Sequence variants of a minibinder against a Prochlorococcus DUF4332 protein

The target is a DUF4332 domain-containing protein from Prochlorococcus.

Target sequence: MNNKSLLKDLPKNFYQEEKILISNNIKTWDSLLSISDEEINHLIYGSLGSVRNLKRLKCIAYFICTLDIQLNEAALLMHSGLISNKAISRLTPQELVQKTGRFERILRTGRIPIIDLKKAHFLIEKAKKTLLDLPKSY

Starting binder: MSEREKLRRAFEKARRITKAYFEAKGREDVAEKLDRFYSEVLRVGPVESGFESAEDGLDAAFFLFDDEITVEDYEEILRRIRS

The two are predicted to dock like this:
């Protein structure tokens, strides 16, 4: 929700999908989250983008919109194999930190993990809250 | 060969390609970081690490090193992984 909910500055692996979304006037995470699987298929048809990458961007949009977090945090969750609020809600804060900080520790970047224990506790509690609002929770 | 073993082999291929690519460009520091990333994925297992394809692994790697790579780097490596 980067102050304006604008869909921009995507990681380079989404370069083709960013172009497709912008050219189709899909410029906010909220608008991307609203797109059906059928619409994703139509957007990709005949393009250089992929259905899988758009669905992964929709996963990122889901986390940004429901957990009120930044793009890098949402992308980290997805790349750590956490693709739903249900998956997050089942973890302890320690487990979430371990899953999302694994590669930074191995690579010895010296950087503070994007998701620390305090943030992990917050994310888990917020994920549980979104599940209480079912069935429209994403 | 099992789907799990096919995925492992795809990750081994991606590891070799990414390392060779950045070494050829004289970017040894990036090559070493990517090699460590793939080594850890292969140690635990690609499936266990949450990946369904070598492309997913490459995407995660490039997310971690976004400031050190270009779109050209990504697209060329992806092409080689798929070939």

None of these binders has been made or assayed, so all structures and binding effects are predictions.

The first mutant is F37S/E40Q/T70D, with the starting binder as the template (the best design so far). Binder F37 rests on target F103, E40 lies across target R102, F103 and I106 and forms a salt bridge with R102, and T70 grazes target K12. The combination is computed to be strongly unfavorable. No reliable binding pose emerges, but losing an aromatic ring and a charge pair from one face of helix 2 is a plausible cause.

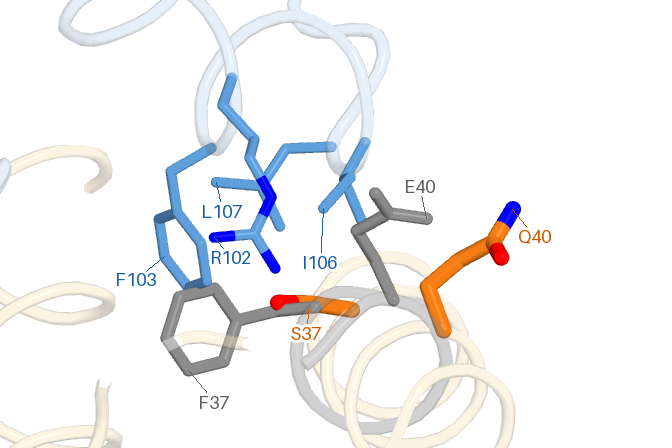
E40Q and F37S beside target R102, F103, I106 and L107, with old side chains in gray, new ones in orange and target residues in blue. The close-ups each come from a single predicted structure, whose polar contacts are dashed; only those that persist from model to model count as bonds in the text.

K33L/E75D changes a binder lysine that only brushes target L107 and a helix 4 glutamate that hydrogen-bonds to target Q16. It comes out behind in the prediction. Aspartate may be too short to reach Q16, though the placement is too uncertain to blame either substitution.

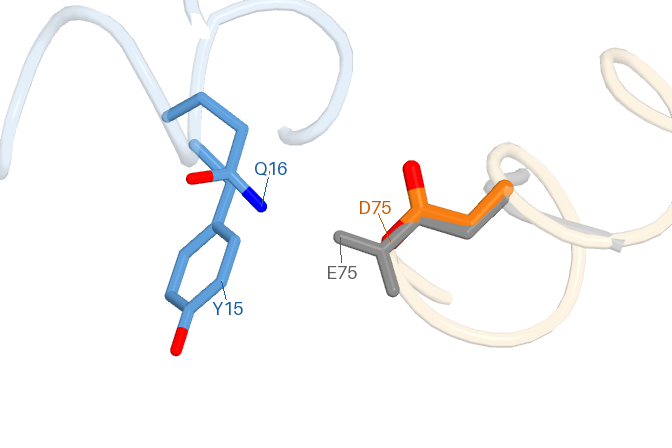
E75D, overlaid on the template's pose, near target Y15 and Q16.

In V41A/R43K/D66P, the original V41 touches target F103, R43 has no consistent partner, and loop residue D66 holds target K12 through hydrogen bonds and a salt bridge. The calculation heavily disfavors this mutant and gives no dependable complex. Alanine offers less nonpolar surface, while proline lacks a backbone NH and could distort the loop.

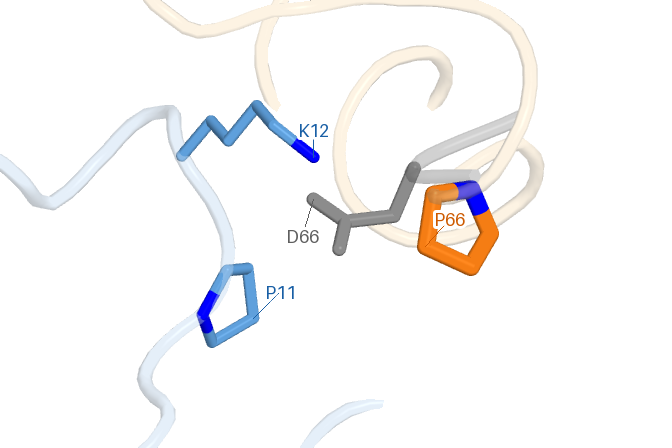
D66P, superimposed on the template's pose, with target P11 and K12.

D56W/F63H alters binder helix 3, where D56 pairs with target R52 and R56, and F63 nestles among target N72, A75, L76 and H79. It is predicted to be very harmful. The new contacts are unresolved, but a smaller, more polar histidine probably suits that partly hydrophobic site poorly. The tryptophan's share is unclear.

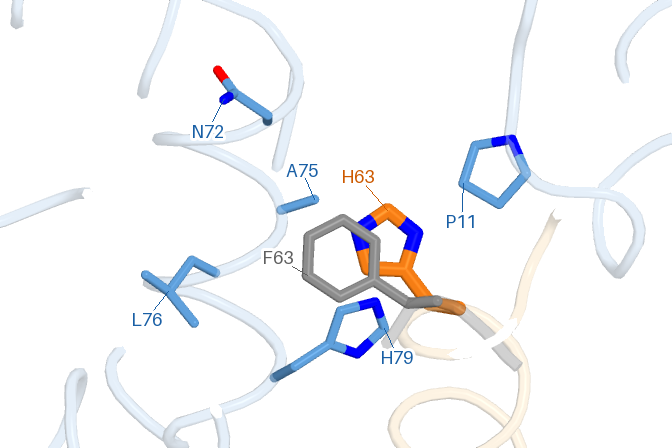
F63H among target P11, N72, A75, L76 and H79.

F37L/E40F/V41A replaces binder residues that all lean on target F103, including the glutamate paired with target R102. The result is computed to be unfavorable, with no trustworthy pose. A ring at position 40 apparently cannot make up for the missing charge and the smaller side chains around it.

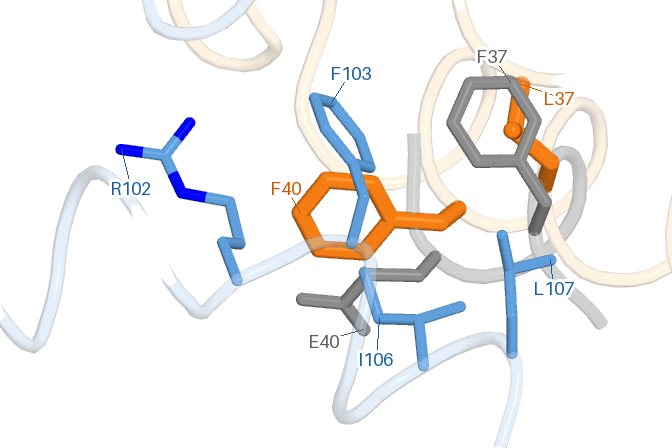
E40F and F37L facing target R102, F103, I106 and L107.

V41F/E75D enlarges the binder valine against target F103 and shortens the glutamate that reaches target Q16. This mutant comes out far behind in the prediction and cannot be placed with confidence. Phenylalanine might crowd F103, although E75D, shared with an earlier disfavored mutant, could also contribute.

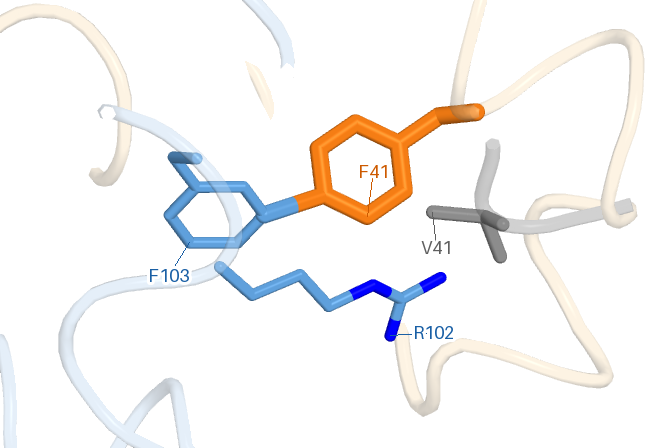
V41F next to target R102 and F103.

E40D/F51M/Y74M spans the interface: binder E40 pairs with target R102, F51 skims target H79, and Y74 lies on target N13. The modelled interface deteriorates sharply, leaving no well-defined arrangement. Aspartate keeps the charge but has less reach, and methionine lacks the flat face of either ring, so several explanations remain open.

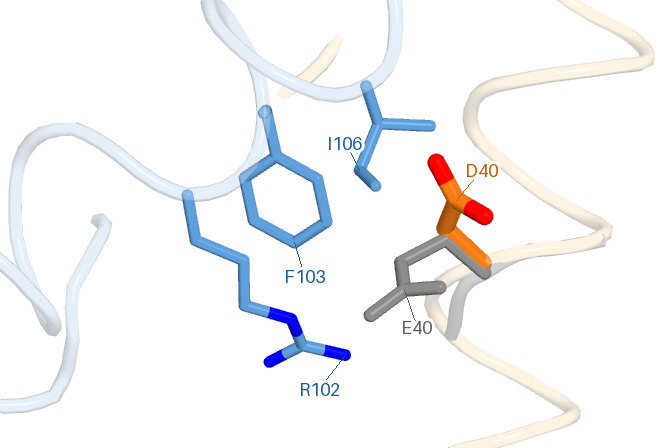
E40D, laid over the template's pose, with target R102, F103 and I106.

L64M/D66L/E75G changes binder residues that meet target F103, K12 and Q16, respectively. It is strongly disfavored by the calculation. There is no credible complex to inspect, but the substitutions remove polar partners, put a helix-weakening glycine in helix 4 and make position 64 more flexible, any of which could matter.

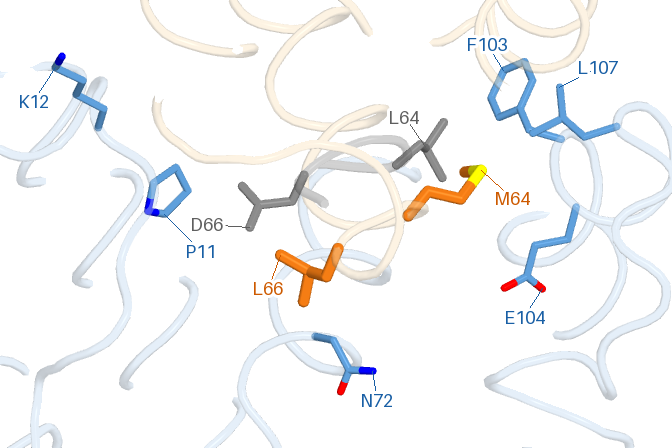
L64M and D66L with target K12, N72, F103, E104 and L107.

D59T is a single substitution in helix 3, where the binder aspartate sits against target N13 and forms a salt bridge with target R56. On its own it is predicted to be severely harmful. Although the threonine's contacts cannot be assigned, the site probably needs a carboxylate facing the target's arginines. A beta-branched residue may also sit poorly in this helix.

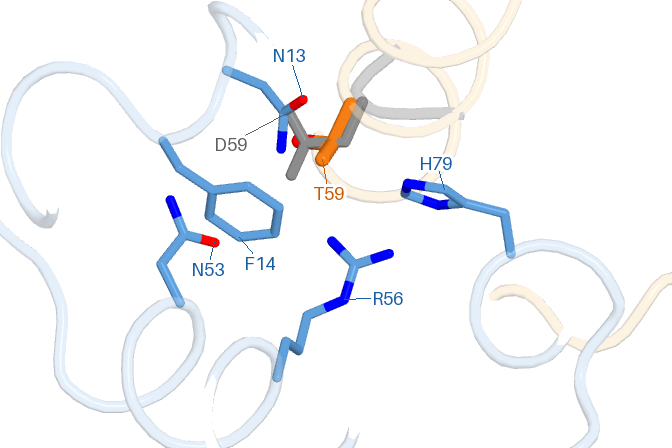
D59T, mapped onto the template's pose, near target N13, N53, R56 and H79.

F63V/L64I swaps the binder ring lodged against target N72, A75, L76 and H79, along with the adjacent leucine on target F103. The pair is computed to be highly unfavorable, and no convincing pose remains. Valine likely leaves much of the ring's space empty, and consecutive beta-branched residues may strain helix 3.

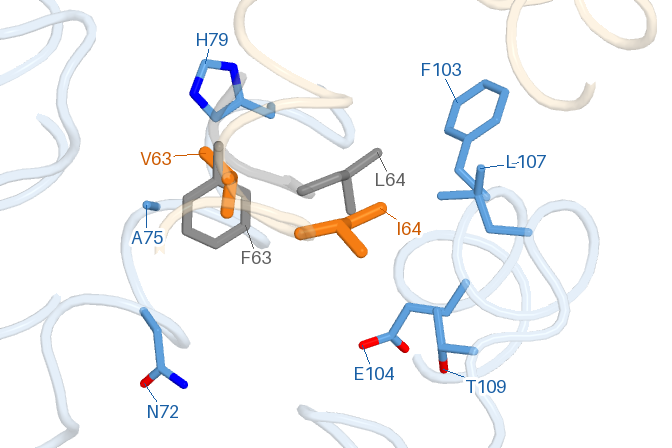
F63V and L64I against target N72, A75, H79, F103 and L107.

In K33R/E52I/I69V, the old K33 is at the edge of target L107, E52 forms a salt bridge with target R52, and I69 meets target K12 through packing and a backbone hydrogen bond. The modelled interface improves greatly, and this mutant becomes the template. R33 now hydrogen-bonds to the backbone of L107, V69 keeps the backbone bond to K12, and I52 has no stable target contact. Elsewhere, binder S49, F63 and L64 gain packing against target F103, P11 and E104, respectively, while hydrogen bonds to target R102 are lost. Arginine's reach may help seat helix 2, but the three substitutions cannot be credited separately.

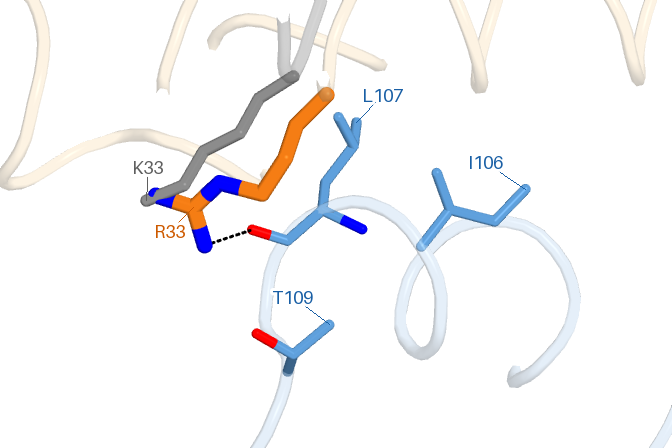
K33R alongside target I106, L107 and T109.

R36K/I77V makes conservative changes at binder R36, which only grazes target I106, and I77, which has no regular contact with the target. It comes out ahead in the prediction, and both substitutions join the template. K36 remains marginal, V77 gains no partner, and binder D66 loses its salt bridge to target K12, so the contacts do not explain the gain.

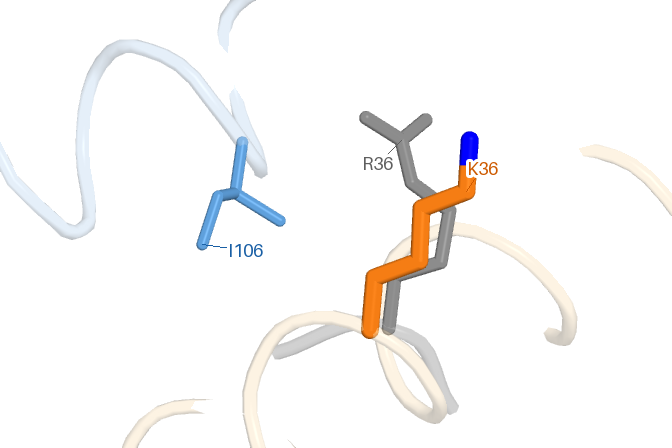
R36K near target I106.

V69Q puts a polar side chain at a binder loop position that, in the current template's model, only lightly touches target K12. The substitution is predicted to be harmless but no help, and the template keeps valine. Q69 makes a backbone hydrogen bond to K12, while the one from binder D66 disappears. Isoleucine and valine can make the same bond, which may explain the tolerance here.

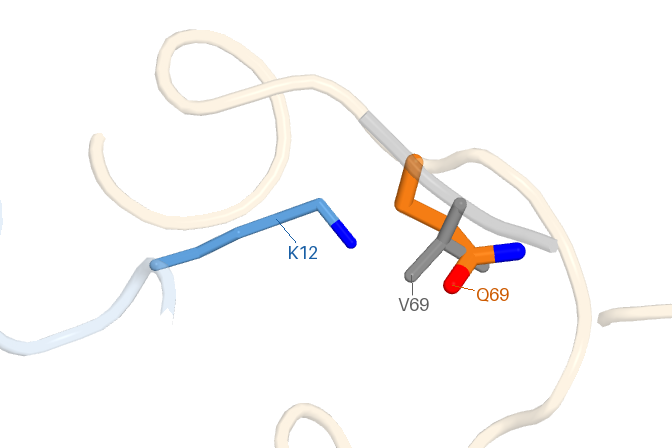
V69Q beside target K12.

A60V/D66A enlarges the binder alanine against target H79 and trims the aspartate whose backbone bonds to target K12. The calculation disfavors it. Both contacts survive, yet binder R33 loses its hydrogen bond to target L107, and E40 no longer rests against target R102 and F103. Extra bulk at position 60 might shift the binder, or the loop might miss its negative charge.

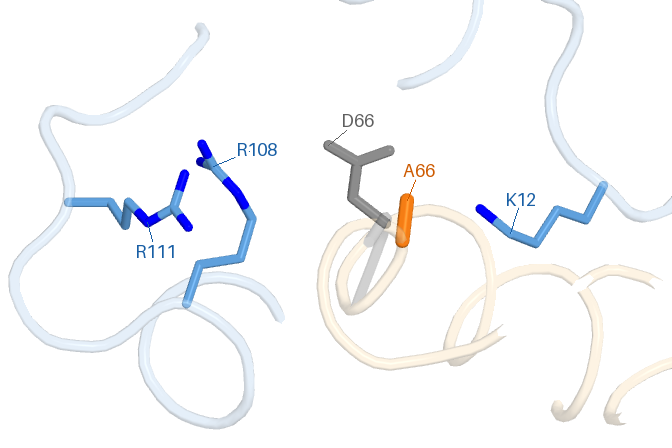
D66A with target K12, R108 and R111.

S49T adds a methyl group to a binder loop serine lying against target F103. It comes out about level in the prediction and is not carried forward. Threonine touches the same ring, suggesting that either small side chain fits. Binder D66 regains its salt bridge to target K12, while D59 loses its own to target R56.

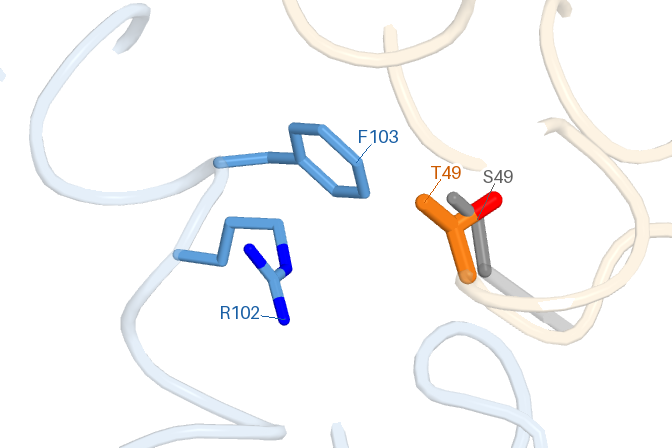
S49T by target R102 and F103.

L64F replaces a binder leucine that now fits among target F103, E104, L107 and R108 and makes a backbone hydrogen bond to R108. This substitution is computed to be unfavorable. The ring keeps those neighbors and also reaches target L76, but the hydrogen bond is gone, and binder F63 trades target P11 for I114. Phenylalanine probably overfills the site, so touching more of the target need not mean fitting it better.

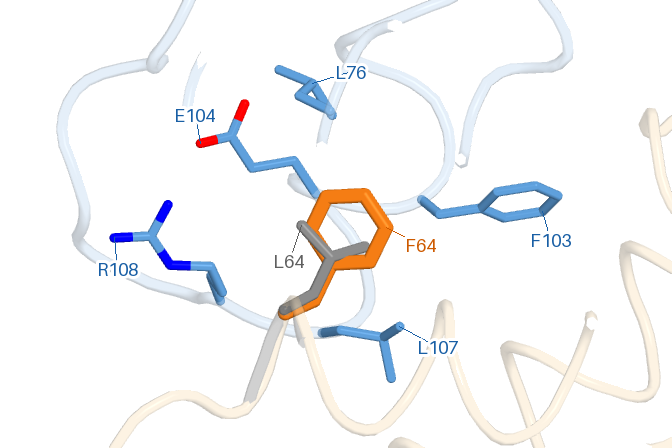
L64F surrounded by target L76, F103, E104, L107 and R108.

F65L changes the next binder residue, whose ring leans on target L107. It is predicted to be helpful and enters the template. Leucine maintains that contact, and binder L34 now reaches L107 too. The smaller side chain may let helices 2 and 3 close more snugly around the target leucine.

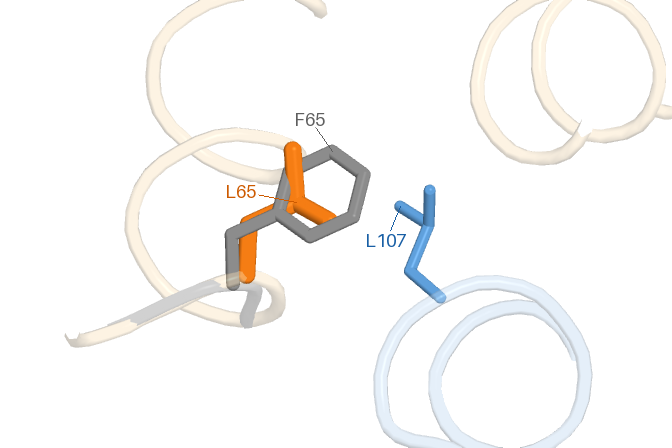
F65L against target L107.

F37E/A60Q puts polar groups where binder F37 covers target F103 and L107, and A60 abuts target H79. The modelled interface deteriorates badly. E37 still lies against F103, I106 and L107, and Q60 adds a hydrogen bond to target S80 and a contact with F103. However, binder E40 and S49 come off F103, and L34 comes off L107. Burying a carboxylate in a hydrophobic patch is likely costly, and glutamine may displace its neighbors.

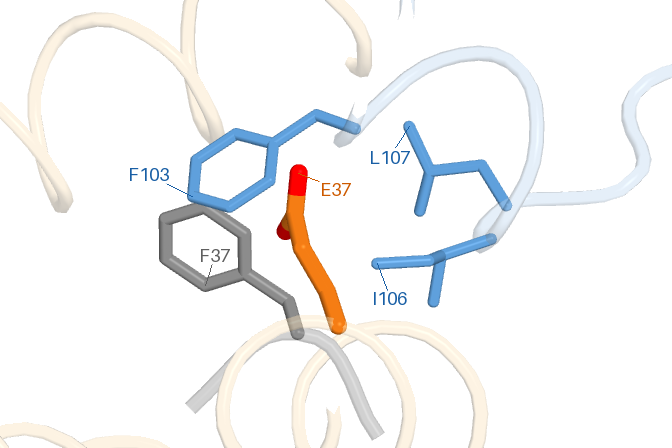
F37E facing target F103, I106 and L107.

D56F removes the binder's salt bridges from position 56 to target R52 and R56. The calculation is essentially indifferent, so the template retains aspartate. The ring lies against both arginines, perhaps recovering through packing or cation-pi attraction what is lost in charge pairing. This hints that F63H was the larger problem in D56W/F63H, though tryptophan is bulkier and is never tried alone.

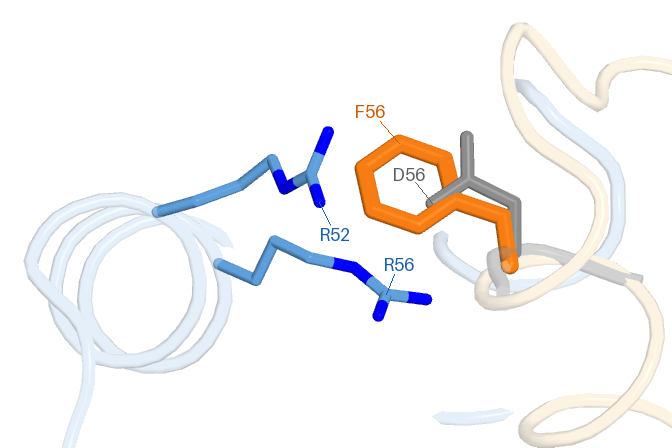
D56F with target R52 and R56.

The best design overall is K33R/R36K/E52I/F65L/I69V/I77V, which comes out far ahead of the starting binder in the prediction and has a confidently modelled interface.

Its sequence: MSEREKLRRAFEKARRITKAYFEAKGREDVAERLDKFYSEVLRVGPVESGFISAEDGLDAAFFLLDDEVTVEDYEEVLRRIRS

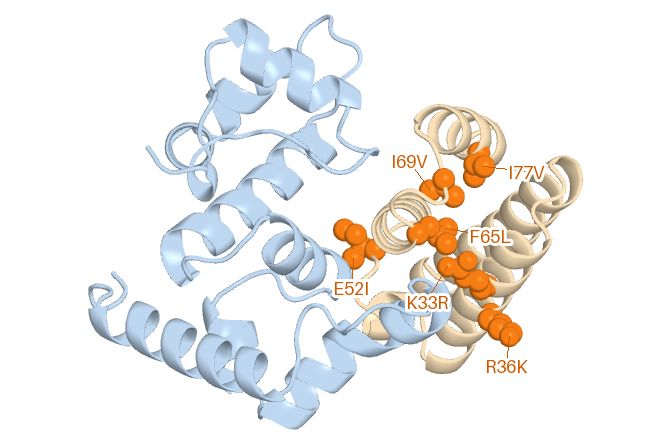
The whole final complex, with the target in pale blue, the binder in pale orange and side chains that differ from the start as orange spheres.

The predictions favor a binder that closely covers the hydrophobic patch formed by target F103, I106 and L107. In the best design, binder F37, V41, L64 and L65 form this surface, with L34 and E40 alongside and R33 bonding to the target backbone. Leucine is preferred to phenylalanine at both 64 and 65, each shown by a single substitution. Binder F63 fills the neighboring site around target L76 and H79, with a small A60 beside it. Every mutant that changes F37, E40, V41, A60 or F63 is disfavored, although each carries more than one substitution.

On the polar side, the calculations most clearly favor keeping binder D59 near target N13, R52 and R56, whereas position 56 accepts either aspartate or phenylalanine. The binder loop holds target K12 through backbone hydrogen bonds from positions 66 and 69, and its D66 and D67 pair with target R111. Position 49 tolerates threonine, and position 69 tolerates glutamine. The changes that the predictions argue against are polar residues in place of the central aromatic rings, extra bulk at positions 41, 60 and 64, and removal of the aspartate at 59 or, less certainly, at 66.